Nanobody design against a Cyclobacteriaceae DUF4286 domain-containing protein

The nanobody covered a mostly helical surface of its target, a DUF4286 domain-containing protein from Cyclobacteriaceae. The site comprised the exposed face of one helix, the loop after it and part of a neighboring helix. All structures and all changes in binding described here came from computation, and none was checked by experiment.

Target sequence: MIVYNITISVDRKIEGEFIRWMKDTYIPMVLNTGYFFDYRFLRLLNHPEEGEGVNFATQFYAETMEKMMGFENQQAHLVQEALEKRFQGEFVFFRSLLESVD

Starting nanobody, numbered sequentially along the chain: EVQLLESGGGEVQPGGSLRLSCAASGFPFSFFSMSWYRQAPGKQREWVSIISLFGSTRYAESVKGRFTISRDNAKNTLYLQMSSLRAEDTAVYYCARVLKPPYSDKEENADYWGQGTLVTVKP

This is the structural model for those sequences.
Amino acid sequence: MIVYNITISVDRKIEGEFIRWMKDTYIPMVLNTGYFFDYRFLRLLNHPEEGEGVNFATQFYAETMEKMMGFENQQAHLVQEALEKRFQGEFVFFRSLLESVD
Amino acid sequence: EVQLLESGGGEVQPGGSLRLSCAASGFPFSFFSMSWYRQAPGKQREWVSIISLFGSTRYAESVKGRFTISRDNAKNTLYLQMSSLRAEDTAVYYCARVLKPPYSDKEENADYWGQGTLVTVKP
């Protein structure tokens, strides 16, 4: 199992708007590509200092590396553009790939 | 705000045709698979058809060969062309946005629904 993990930091002022858009648009949009079978959307519980962003993790689960690479090669840029168009200049973004070891 | 608005329902004679439309707004329509469901009086809602974001289509066996699902991404509109209508096609027809693959005929794969449009096939 491959986990496509996206850590996103957003300005505290837009936290509510960001959560709504992620749940209603971004997450379903990524799922509709057909490369992932499930997801988790999580707030990081660390306490950011004043002036720092609020941090979230979105995790998309792919059954195989082939599915993960298919998404990366064919769809990732399109969904990234949608996120950037919606929240341009208001977020920082970091991706990591994880494999289950159990 | 996600909105789905069906239209094109009405009364029709057996063997007749209707075209349903679903106007979508509040989300990037071209990124989503879309589906039609229907509910006859006193029955459970049942899946009718799905069109993927890539344009591939699937149909319930009861409507295969008679109904055609299509989409116009420039107009944010989903369609259902119905032909050879029968009395058992009488139902409220619902437009729905697909939540996630794999695409199935179960309602839990849809996250937003329209209000429905009534199709009545006269006896």

In the starting model, target N32 was hydrogen-bonded to binder S33 in CDR1 and to the backbone of V98 and L99 in CDR3. Binder F31 lay against target M29 and L78, and binder F32 against target P28 and M29. Binder R97 and Y112 made hydrogen bonds to target D24. Each variant was built from and compared with the baseline, meaning the best design up to that point.

P28H and S33V in CDR1, with L99I and Y103R in CDR3, greatly reduced predicted binding. The variant could not be placed reliably on the target. Valine lacks the hydroxyl that S33 offered target N32, which may have mattered, but the mutations also altered the side chains resting on target T25 and P28, so no single cause could be assigned.

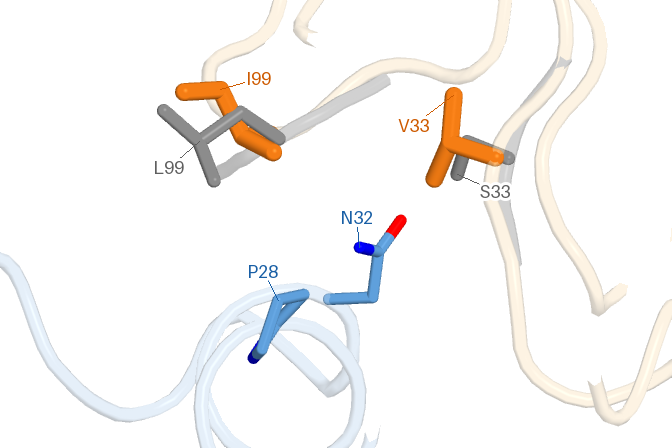
L99I and S33V superimposed on the baseline pose, with old side chains in gray, new ones in orange and target P28 and N32 in blue. Throughout, dashed lines are the polar contacts of just the one model drawn; some don't hold up in repeat predictions, and the text doesn't count them.

F32V in CDR1 caused a large predicted loss by itself. The phenylalanine had covered target P28 and M29, and no dependable binding mode emerged without it. Valine was probably too short to span this nonpolar part of the helix.

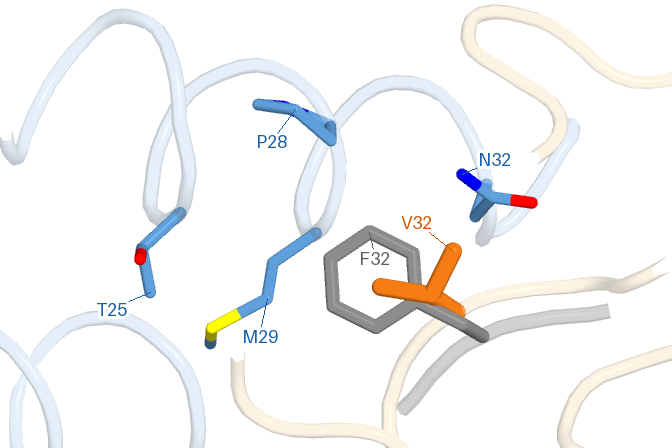
F32V beside target T25, P28, M29 and N32.

P101G in CDR3 left predicted binding essentially unchanged and was not kept. Proline had rested on target N32, whereas glycine only grazed target L31, N32 and G34. Elsewhere, binder P28 gained contact with target M29. The proline ring at 101 appeared dispensable.

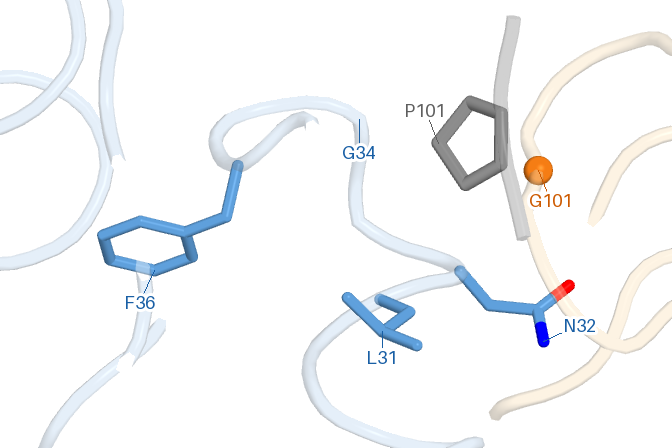
P101G with target L31, N32, G34 and F36.

The CDR3 variant carrying L99N, P101N, N109Y and D111Q was predicted to bind much worse, and its placement was uncertain. L99 had leaned on target P28, a nonpolar ring that would be a poor partner for asparagine. Binder positions 109 and 111 had made little or no contact, although changing them could have reshaped the loop.

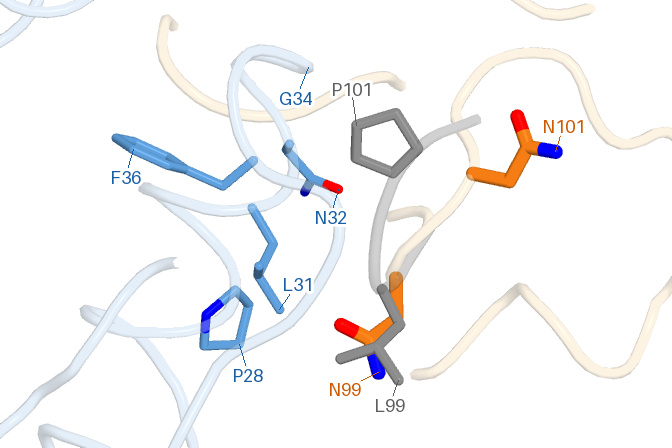
L99N and P101N with target P28, L31, N32, G34 and F36.

F54Y in CDR2 and V98I in CDR3 improved predicted binding, and both entered the baseline. F54 had touched target Q75, while Y54 lay against target T33 and formed a hydrogen bond to its backbone. I98 preserved the main-chain bond to target N32. The added hydroxyl was the more evident explanation, though this variant did not separate the mutations.

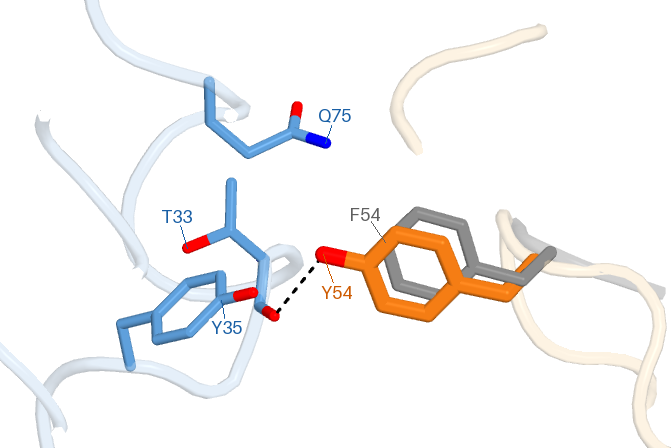
F54Y near target T33, Y35 and Q75.

Y54N in CDR2 was predicted to destabilize the complex. Asparagine lost both the packing and the hydrogen bond at target T33 and found no lasting replacement. A polar group apparently needed the reach and surface of the aromatic ring to be useful here.

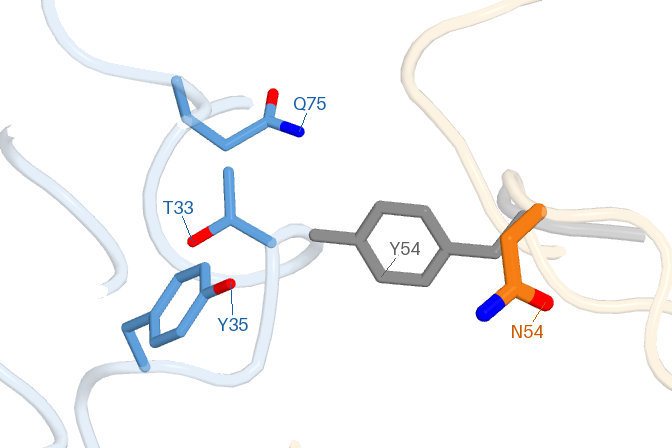
Y54N near target T33, Y35 and Q75.

Combining F31V and F32T in CDR1 with L99W and K100I in CDR3 gave a large predicted loss and no well-defined complex. The CDR1 mutations shrank the side chains covering target P28, M29 and L78, while tryptophan may have crowded target P28. Binder K100 had also touched target L31 and, in this baseline, bonded to the backbone of target F37.

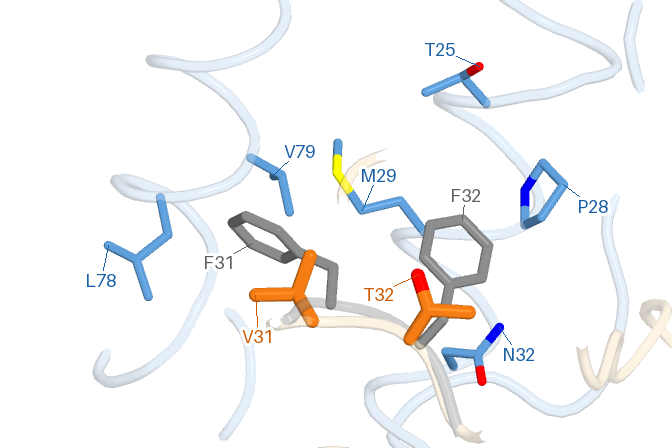
F31V and F32T superimposed on the baseline pose, with target T25, P28, M29, N32, L78 and V79.

With Y54F in CDR2 and L99D in CDR3, predicted binding fell sharply. The nanobody had no convincing position on the target. Phenylalanine at 54 had been compatible with a defined complex in the starting design, so suspicion fell more on aspartate, which put a charge where leucine had met target P28.

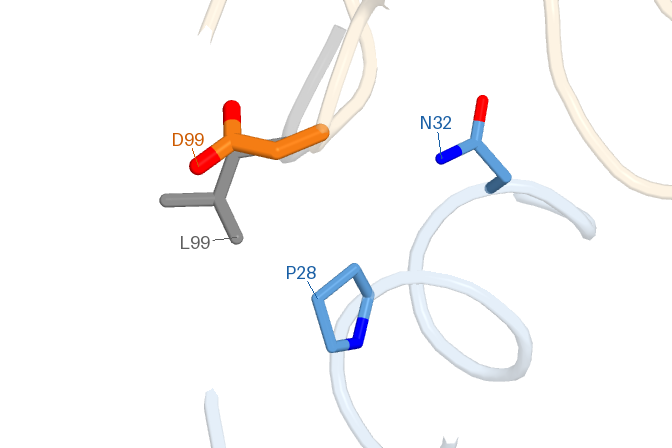
L99D beside target P28 and N32.

R97Y and K100L, both in CDR3, were predicted to destabilize the complex severely. Arginine had reached the backbone of target D24, and lysine that of target F37. Losing these long, flexible hydrogen-bond donors was a plausible cause, but the variant's model was too uncertain to show what replaced their contacts.

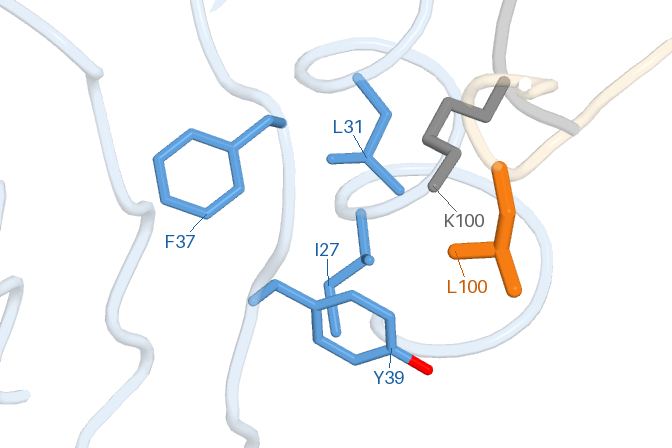
K100L superimposed on the baseline pose, with target I27, L31, F37 and Y39.

F31M in CDR1 produced a predicted gain and joined Y54 and I98 in the baseline. Methionine touched target M29 and L78, just as phenylalanine had. Binder P101 picked up target L31, while binder F32 lost contact with target N32 and binder K100 lost its bond to target F37. These exchanges did not clearly explain the gain, though a flexible side chain may have fitted better between the helices than a rigid ring.

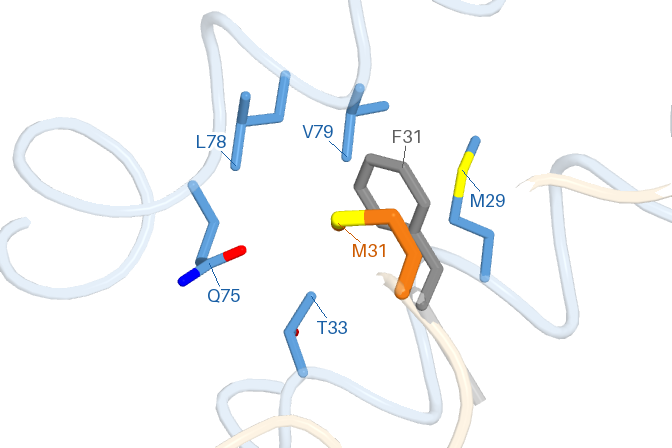
F31M among target M29, T33, Q75, L78 and V79.

A variant spanning all three CDRs, with M31F, Y54F, L99D and P101N, was predicted to bind far worse. No trustworthy arrangement of the chains was found. It undid the favorable methionine, removed the hydroxyl near target T33 and again put aspartate at the position facing target P28, any of which could have contributed.

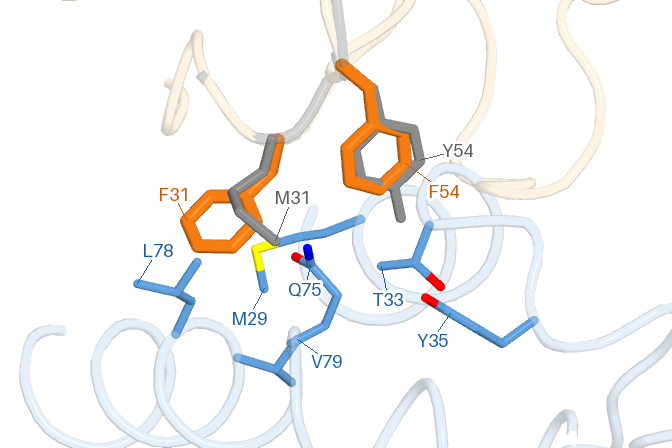
M31F and Y54F superimposed on the baseline pose, with target M29, T33, Y35, Q75, L78 and V79.

M31I, Y54S, I98Y and Y112N together strongly reduced predicted binding and left the binding mode unresolved. Serine was probably too small to replace Y54, which in this baseline touched both target T33 and Q75. Shortening binder Y112 put its bond to target D24 at risk, and a bulky ring at 98 may have displaced the backbone that held target N32.

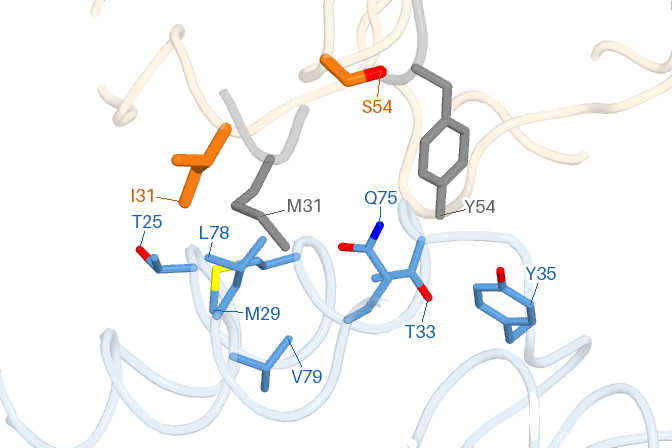
M31I and Y54S with target T25, M29, T33, Y35, Q75, L78 and V79.

The paired reversions M31F and Y54F led to a large predicted loss, this time with interpretable contacts. F31 still met target M29 and L78, but F54 kept only target Q75, giving up the packing and hydrogen bond at T33. Binder P28 also lost contact with target M29. Because the loss exceeded the earlier gain from F31M alone, it suggested that the tyrosine hydroxyl mattered even with I98 present.

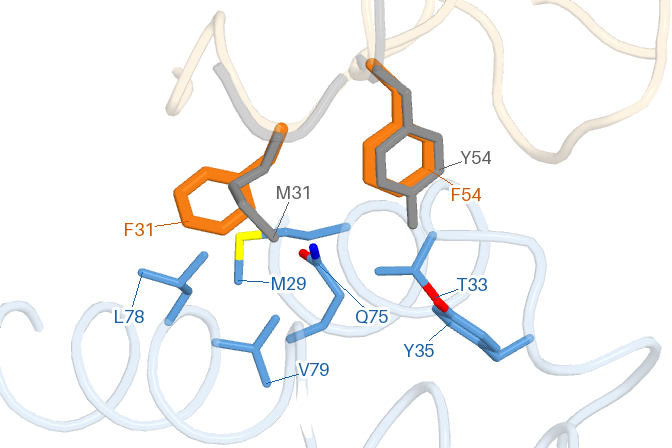
M31F and Y54F with target M29, T33, Y35, Q75, L78 and V79.

S56N in CDR2, with L99M, P101G and N109D in CDR3, was predicted to stabilize the complex, and all four were carried forward. M99 stayed on target P28 but lacked leucine's backbone bond to target N32. G101 only brushed target L31 and N32, and binder K100 left target L31, while binder P102 settled against target G34. Neither N56 nor D109 made a persistent contact. Glycine may have let the loop seat itself differently, but P101G alone had been neutral in the starting design, and the source of the gain remained open.

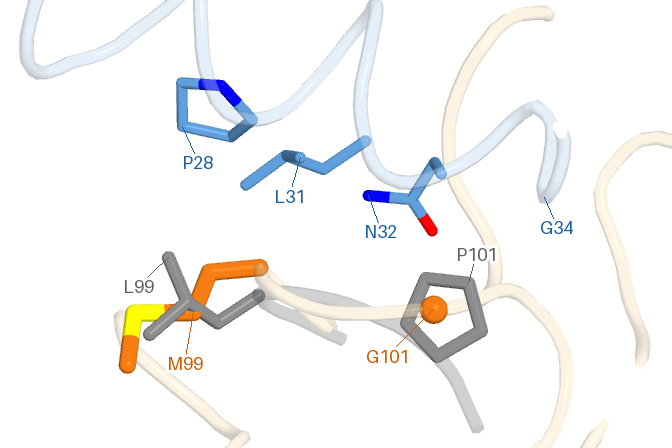
L99M and P101G with target P28, L31, N32 and G34.

Y54F in CDR2 paired with M99K in CDR3 lowered predicted binding substantially, and the complex could not be modelled with confidence. Beyond the missing hydroxyl near target T33, lysine brought a charge to the position over target P28. Its methionine-like length was apparently no protection in this combination.

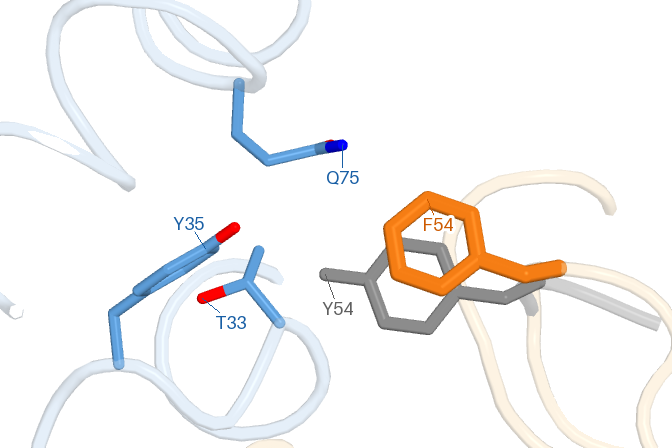
Y54F superimposed on the baseline pose, with target T33, Y35 and Q75.

M31F, Y54F, I98E and M99D made a variant predicted to bind much worse, with no settled orientation. The two reversions had already been costly together. Acidic side chains at 98 and 99 may also have disturbed the CDR3 segment along target P28 and N32, but their share could not be separated.

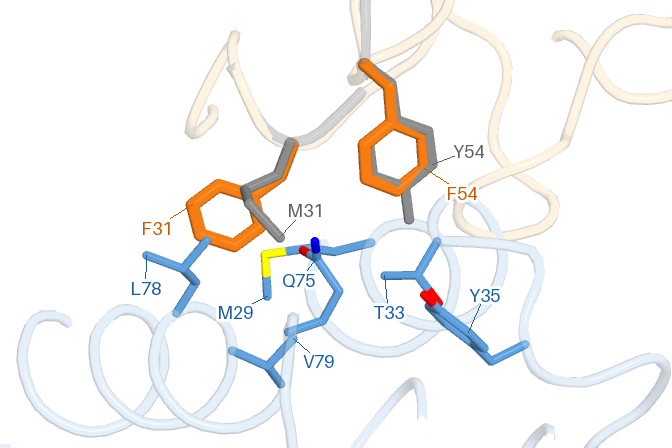
M31F and Y54F beside target M29, T33, Y35, Q75, L78 and V79.

S33T in CDR1 and Y54L in CDR2 resulted in a steep predicted loss, and the new contacts could not be assigned reliably. Threonine kept a hydroxyl, but its extra methyl group may have crowded target N32. Leucine offered neither the ring nor the hydroxyl that tyrosine had presented to target T33.

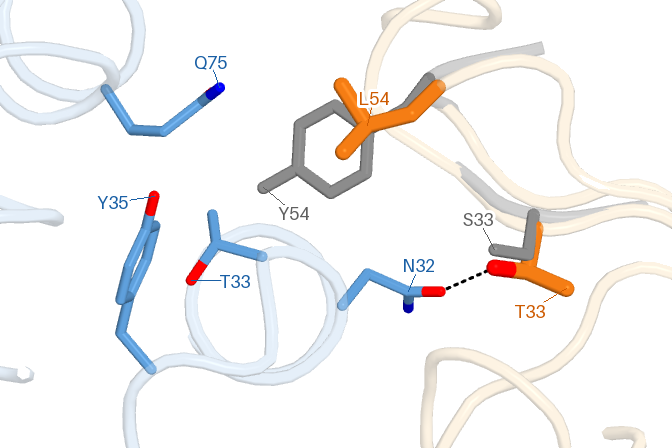
Y54L and S33T with target N32, T33, Y35 and Q75.

The best design overall carried F31M, F54Y, S56N, V98I, L99M, P101G and N109D. It was predicted to bind far better than the starting nanobody, with moderate confidence in the modelled interface.

Final sequence: EVQLLESGGGEVQPGGSLRLSCAASGFPFSMFSMSWYRQAPGKQREWVSIISLYGNTRYAESVKGRFTISRDNAKNTLYLQMSSLRAEDTAVYYCARIMKGPYSDKEEDADYWGQGTLVTVKP

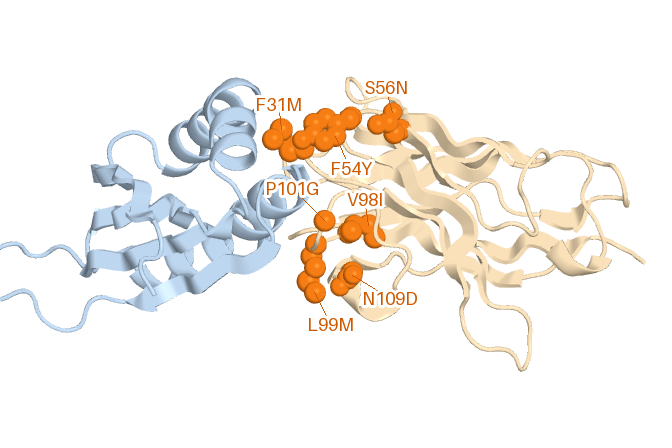
The final complex, with the target in pale blue, the binder in pale orange and side chains that differ from the start as orange spheres.

The predictions favored a binder that laid nonpolar side chains over target P28, M29 and L78 and made hydrogen bonds to target D24, N32 and T33. Single mutations gave the clearest evidence: on the binder, methionine was preferred to phenylalanine at 31, phenylalanine to valine at 32, and tyrosine to asparagine at 54, where a ring tipped with a hydroxyl could reach the target backbone. Leucine or methionine suited position 99. Every baseline also kept binder S33 and the backbone of 98 on target N32, and binder R97 and Y112 on target D24, although these positions were changed only in combinations.

The predictions argued against shortening the aromatic residues at binder positions 32 and 54. With less certainty, because other mutations accompanied them, they also disfavored removing the hydroxyl at 54, placing polar or charged side chains at 99, using branched side chains at 33, and replacing the hydrogen-bond donors at 97 and 112.